The target is a PTS EIIB type-2 domain-containing protein from Bacilli, and the sequence shown may be just one domain of it. The site is a mostly helical surface with an adjoining loop, where hydrophobic side chains lie among charged and polar ones.

Target sequence: MNILTVCGMGSGSSLILKMNVDEILEAEGRDAEVEACDIGSVGAHSADLILATRDFKDPLEEYSVDKIFLGNVVDKVAIKKELDKYFEGKGN

The binder is a 119-residue nanobody that starts as: EVQLVESGGGLVKPGGSLRLSCAASGFTFSDEIMFWFRQAPGKEREFVSAINTRGRTLYADSVKGRFTISRDNAKNSLYLQMNSLRAEDTAVYYCVTQLFLDGEYGMYWGQGTLVTVSS

Residues are numbered sequentially along each chain, not by an antibody scheme. The site spans target Gly12 to Ala27 and Asn72 to Val77. Every effect comes from comparing predicted interfaces, so structures and outcomes alike are computed rather than measured. Each round makes one mutation in the working design, the best nanobody so far, and is judged against it.

## Round 1: E32I

What happens when E32I removes a negative charge from CDR1?

The mutation is predicted to be damaging and is set aside. Glu32 forms a salt bridge with target Lys76, which isoleucine cannot do. The variant has no reliable placement on the target, so the lost charge pair is only an inferred cause.

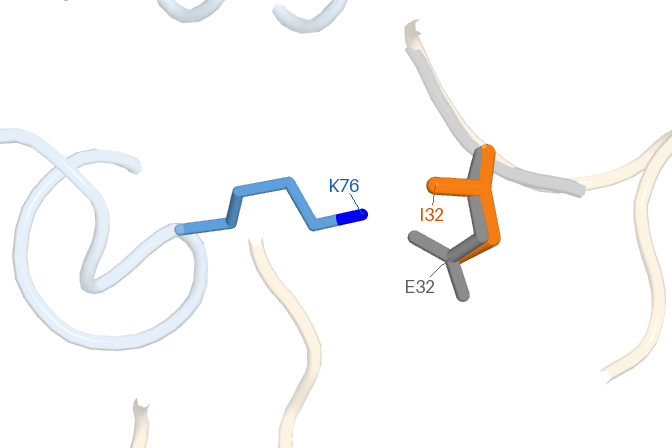
E32I laid onto the earlier design's pose beside target Lys76, with the old side chain gray, the new one orange and the target's residue blue. Throughout, dashed lines are the polar contacts of just the one model drawn; the discussion ignores those that don't recur across predictions.

## Round 2: Q98Y

How does Q98Y, which puts an aromatic ring early in CDR3, fare?

Predicted binding is weaker, so Gln98 stays. The glutamine hydrogen-bonds to target Asn20 and rests against target Val74. Tyrosine can also form hydrogen bonds, but its rigid ring probably cannot match that geometry. The variant's own contacts are uncertain.

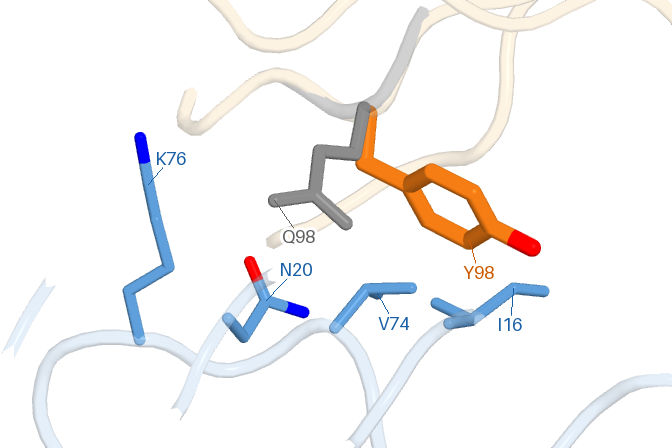
Q98Y laid onto the earlier design's pose, with target Ile16, Asn20, Val74 and Lys76.

## Round 3: A50I

What does A50I do by enlarging a small CDR2 side chain?

It brings a predicted loss and is dropped. Ala50 already touches target Met19, and the isoleucine variant finds no convincing fit. There may be too little room here for a branched side chain, however hydrophobic.

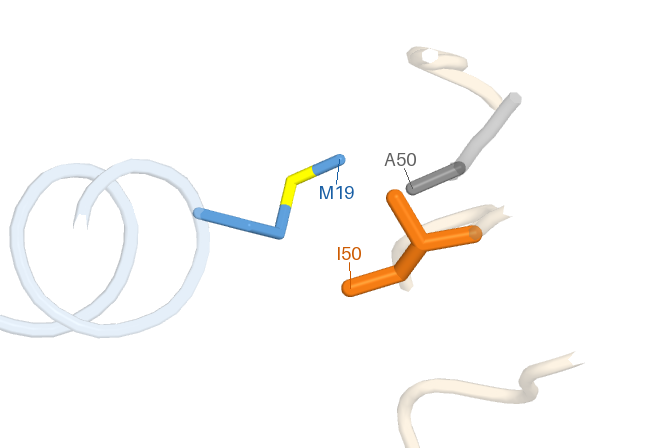
A50I beside target Met19.

## Round 4: R56K

Does it matter when R56K trades one positive residue for another in CDR2?

The swap is predicted to be tolerated, but without a gain the working design keeps Arg56. Arginine pairs with target Glu26. Lysine instead forms a salt bridge with target Asp22, close to the like charge of target Lys18. These changes appear roughly to cancel.

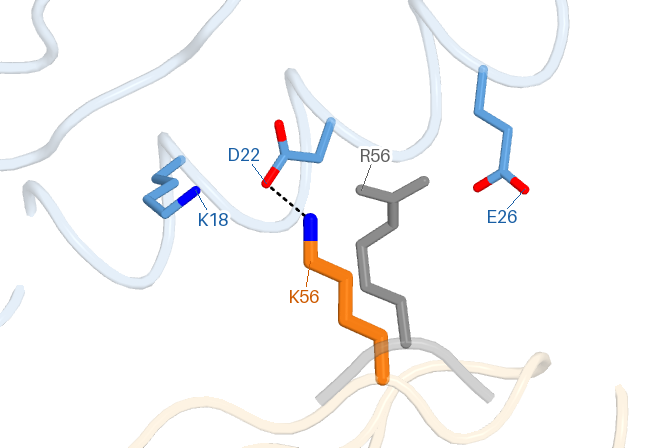
R56K with target Lys18, Asp22 and Glu26.

## Round 5: N52L

What follows when N52L makes a polar CDR2 position hydrophobic?

The variant is predicted to bind more weakly and is discarded. Asn52 donates a hydrogen bond to target Glu26. Leucine is similar in size but has no side-chain donor, a plausible reason for the loss, though no dependable pose confirms it.

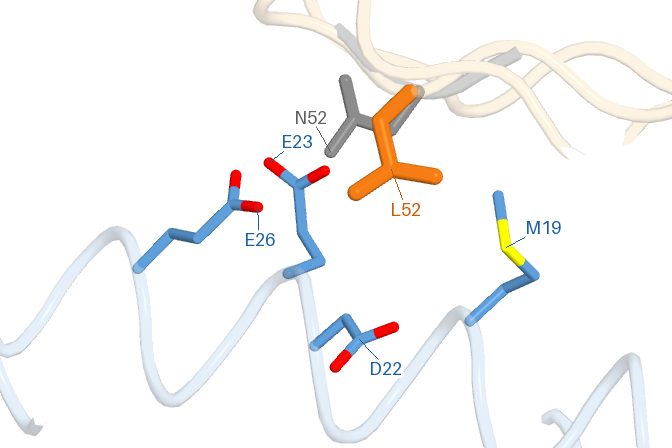
N52L among target Met19, Asp22, Glu23 and Glu26.

## Round 6: M107I

How does the hydrophobic exchange M107I play out in CDR3?

It is a predicted loss, and methionine remains. Met107 lies against target Val74, while the variant cannot be placed with confidence. Isoleucine branches right next to the backbone, which may be an awkward shape for this contact.

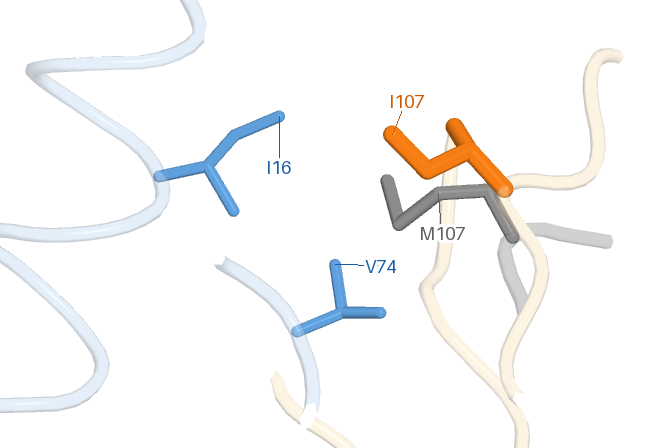
M107I near target Ile16 and Val74.

## Round 7: Y105W

What is the effect of Y105W, which enlarges an aromatic residue in CDR3?

It is predicted to be advantageous and enters the working design. Like tyrosine, Trp105 makes a backbone hydrogen bond to target Asn72 and lies across target Val74, Asp75 and Val77. It also reaches target Lys76, suggesting that the broader ring covers this patch more fully.

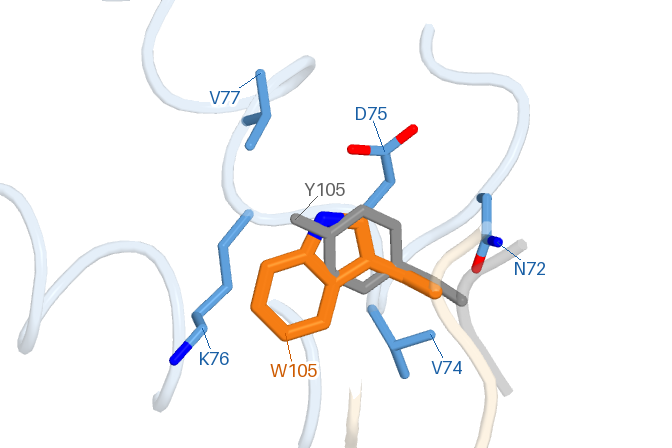
Y105W with target Asn72, Val74, Asp75, Lys76 and Val77.

## Round 8: W105E

What if W105E puts an acidic side chain at that same CDR3 position?

Predicted binding is far weaker, so Trp105 stays. No trustworthy pose emerges, but glutamate presumably gives up the ring's broad contact with target Val74 through Val77. It could also be repelled by target Asp75.

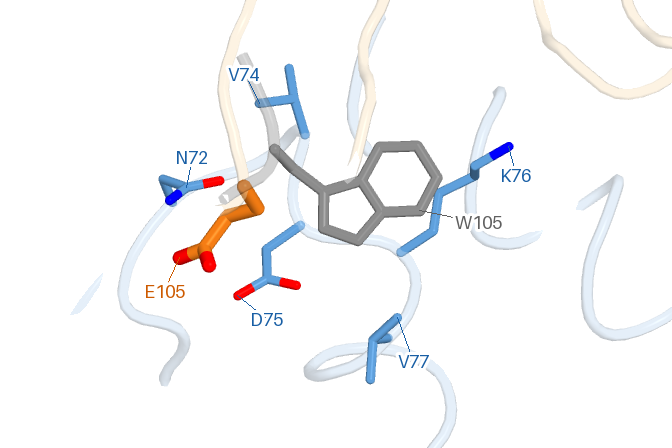
W105E with target Asn72, Val74, Asp75, Lys76 and Val77.

## Round 9: R56N

How does the design respond to R56N, a shorter, neutral residue in CDR2?

The mutation is predicted to be damaging and is not kept. Arg56 leans on target Asp22 and forms a salt bridge with target Glu26, whereas asparagine only hydrogen-bonds to that glutamate. Binder Ala50 also loses contact with target Met19, and binder Asn52 loses its bond to target Glu26. Since lysine is tolerated, length and positive charge seem to matter here.

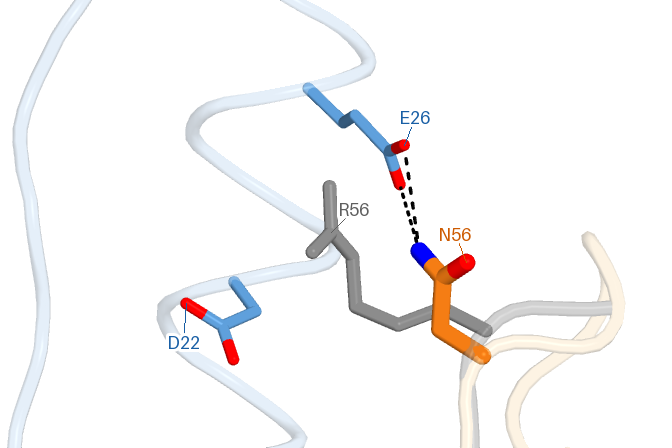
R56N beside target Asp22 and Glu26.

## Round 10: Q98F

What comes of Q98F, which replaces a CDR3 amide with a nonpolar ring?

The predicted loss is large, and Gln98 is retained. Phenylalanine cannot reproduce the hydrogen bond to target Asn20, and the variant's placement is unresolved. Together with Q98Y, this suggests that the position suits a slender polar side chain better than a ring.

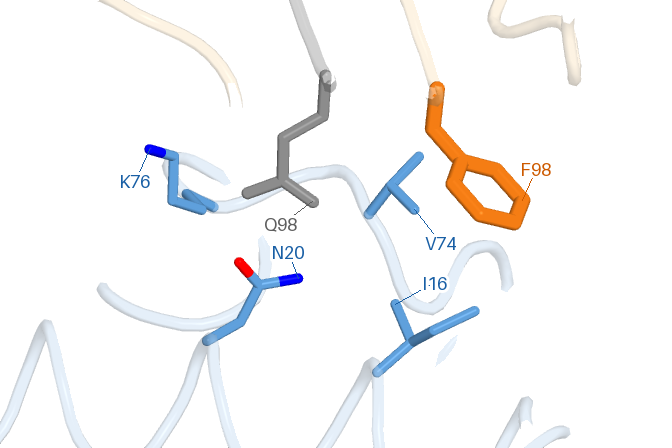
Q98F with target Ile16, Asn20, Val74 and Lys76.

## Round 11: N52E

What does a negative charge in CDR2, introduced by N52E, do?

The variant is predicted to bind much more weakly and is dropped. In the current working design, Asn52 hydrogen-bonds to both Glu23 and Glu26 of the target. Glutamate would replace that donor with a third acid. Repulsion is a likely explanation, although the variant has no reliable pose.

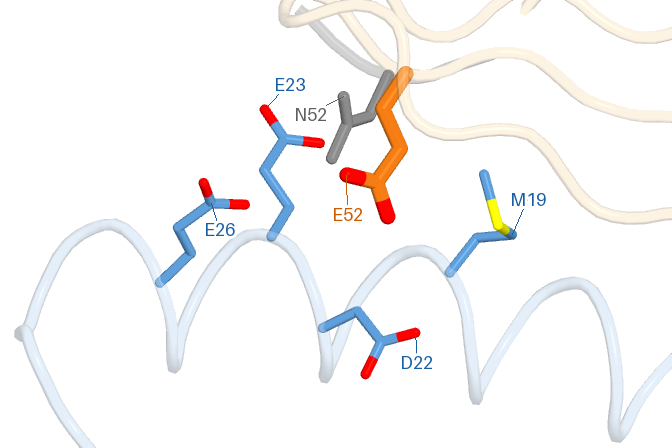
N52E among target Met19, Asp22, Glu23 and Glu26.

## Round 12: G106Y

How does G106Y, which swaps a CDR3 glycine for a large ring, turn out?

Predicted binding is stronger, and Tyr106 is carried forward. Both residues only graze target Val74, so the contacts do not explain the gain. Replacing a flexible glycine might steady the loop, but that is conjecture.

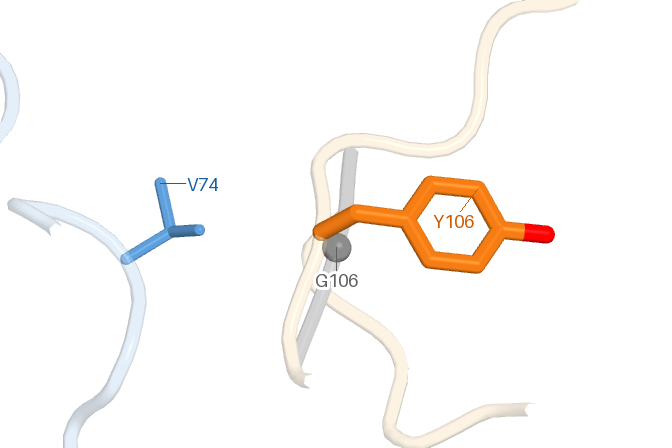
G106Y near target Val74.

## Round 13: L58V

What happens when L58V shortens a CDR2 side chain by one carbon?

The result is a predicted loss, so Leu58 stays. Leucine spans target Leu15, Lys18 and Met19, while valine reaches only the methionine. Binder Asn52 also loses its hydrogen bond to target Glu23. Leucine's reach appears useful for covering neighboring turns of the helix.

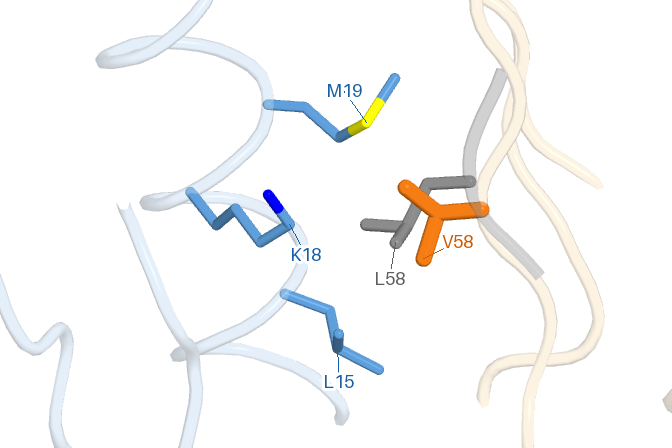
L58V with target Leu15, Lys18 and Met19.

## Round 14: M107L

How does leucine compare with methionine when M107L is made in CDR3?

The variant is predicted to bind more tightly and becomes the working design. Both side chains sit against target Val74, so the contacts alone give no reason. Leucine is less flexible than methionine and branches farther out than isoleucine, which may give it a better fit than either.

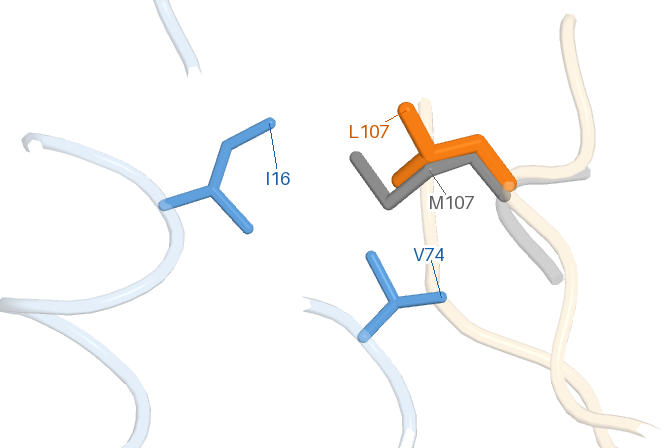
M107L near target Ile16 and Val74.

## Round 15: F35L

What is the result of F35L, an aromatic-to-aliphatic mutation in CDR1?

It is predicted to be severely damaging, and Phe35 remains. The ring presses against target Ile16 and Met19, whereas leucine merely brushes the former. Binder Arg56 gains a salt bridge with target Asp22 and packing against target Glu26, but these apparently cannot make up for the lost hydrophobic contact.

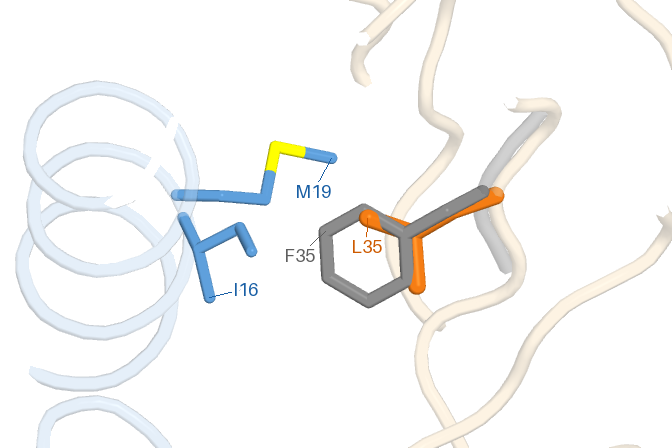
F35L beside target Ile16 and Met19.

## Round 16: D102G

What does D102G do by removing an acidic side chain from CDR3?

Predicted binding is essentially unchanged, and the working design keeps Asp102. Neither residue makes lasting contact with the target, which probably accounts for the indifference. Binder Arg56 picks up packing against target Glu26, with no evident benefit.

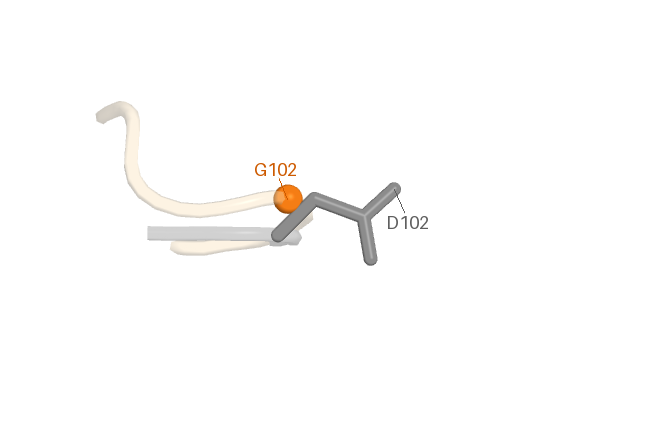
D102G, with no target residue close enough to be drawn.

## Round 17: Y106W

How does Y106W, which widens another CDR3 ring, fare?

It is predicted to be tolerated but offers no advantage, so Tyr106 stays. Tryptophan, like tyrosine, only skims target Val74. Unlike at binder position 105, the extra ring surface seems to find nothing more to cover.

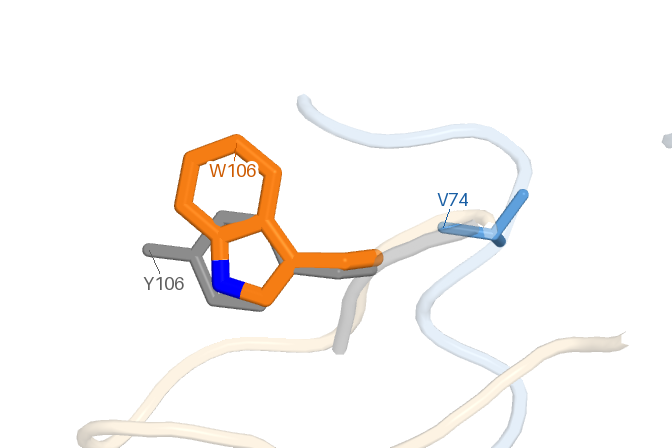
Y106W near target Val74.

## Round 18: L107F

What follows when L107F turns an aliphatic CDR3 residue into an aromatic one?

Predicted binding is far weaker, and Leu107 is retained. Phenylalanine keeps the contact with target Val74 and adds one with target Ile16, while binder Asn52 now touches target Met19. However, binder Glu32 loses its salt bridge to target Lys76, and binder Trp105 loses its backbone hydrogen bond to target Asn72. The bulky ring may wedge that side of the interface out of position.

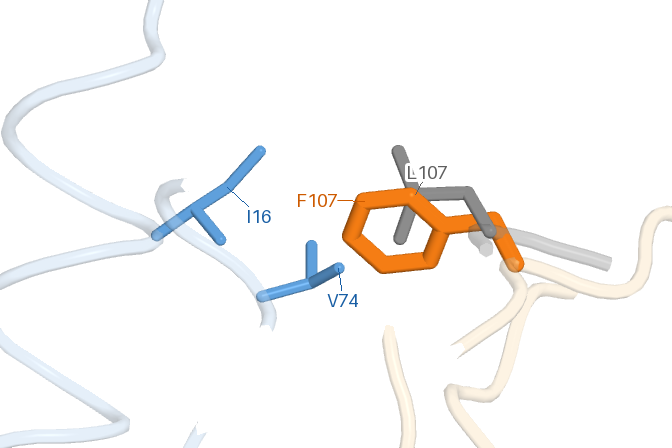
L107F near target Ile16 and Val74.

## The resulting design

The best design overall carries Y105W, G106Y and M107L. It is predicted to bind far more tightly than the starting nanobody, and its interface is modelled with moderate confidence.

Final sequence: EVQLVESGGGLVKPGGSLRLSCAASGFTFSDEIMFWFRQAPGKEREFVSAINTRGRTLYADSVKGRFTISRDNAKNSLYLQMNSLRAEDTAVYYCVTQLFLDGEWYLYWGQGTLVTVSS

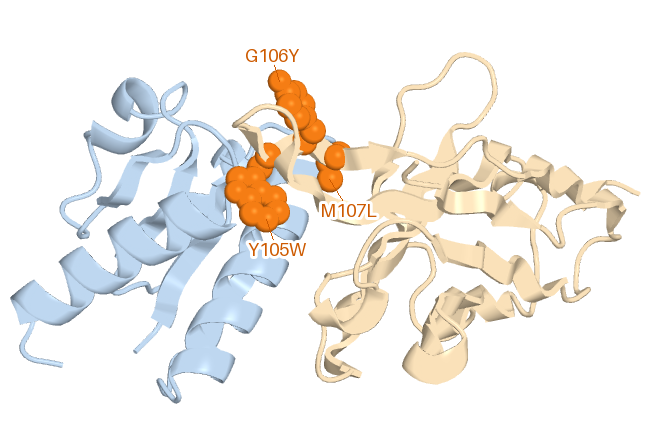
The whole final complex, with the target pale blue, the binder pale orange and the side chains that differ from the start as orange spheres.

## What this target wants from a binder

The predictions favor close hydrophobic cover of target Leu15, Ile16 and Met19, supplied by an aromatic Phe35, a small Ala50 and a Leu58 long enough to span helical turns. Binder Ile33, Phe37 and Phe47 also touch this patch, though no round tests them.

Facing the target's acidic Asp22, Glu23 and Glu26, they favor a neutral hydrogen-bond donor, Asn52, and a long positive side chain, arginine or lysine, at binder position 56. Two further polar pairs appear worth keeping: binder Gln98 with target Asn20, and binder Glu32 with target Lys76.

Over target Asn72 to Val77, the preferred binder residues are a broad Trp105 and a moderately sized Leu107. Tyrosine and tryptophan serve about equally at binder position 106 despite scant contact, and position 102 accepts either aspartate or glycine.

In the binder, the predictions argue against rings at 98 or 107, isoleucine at 50 or 107, smaller side chains at 35 or 58, glutamate at 52 or 105, a nonpolar residue at 52, and loss of charge at 32 or 56.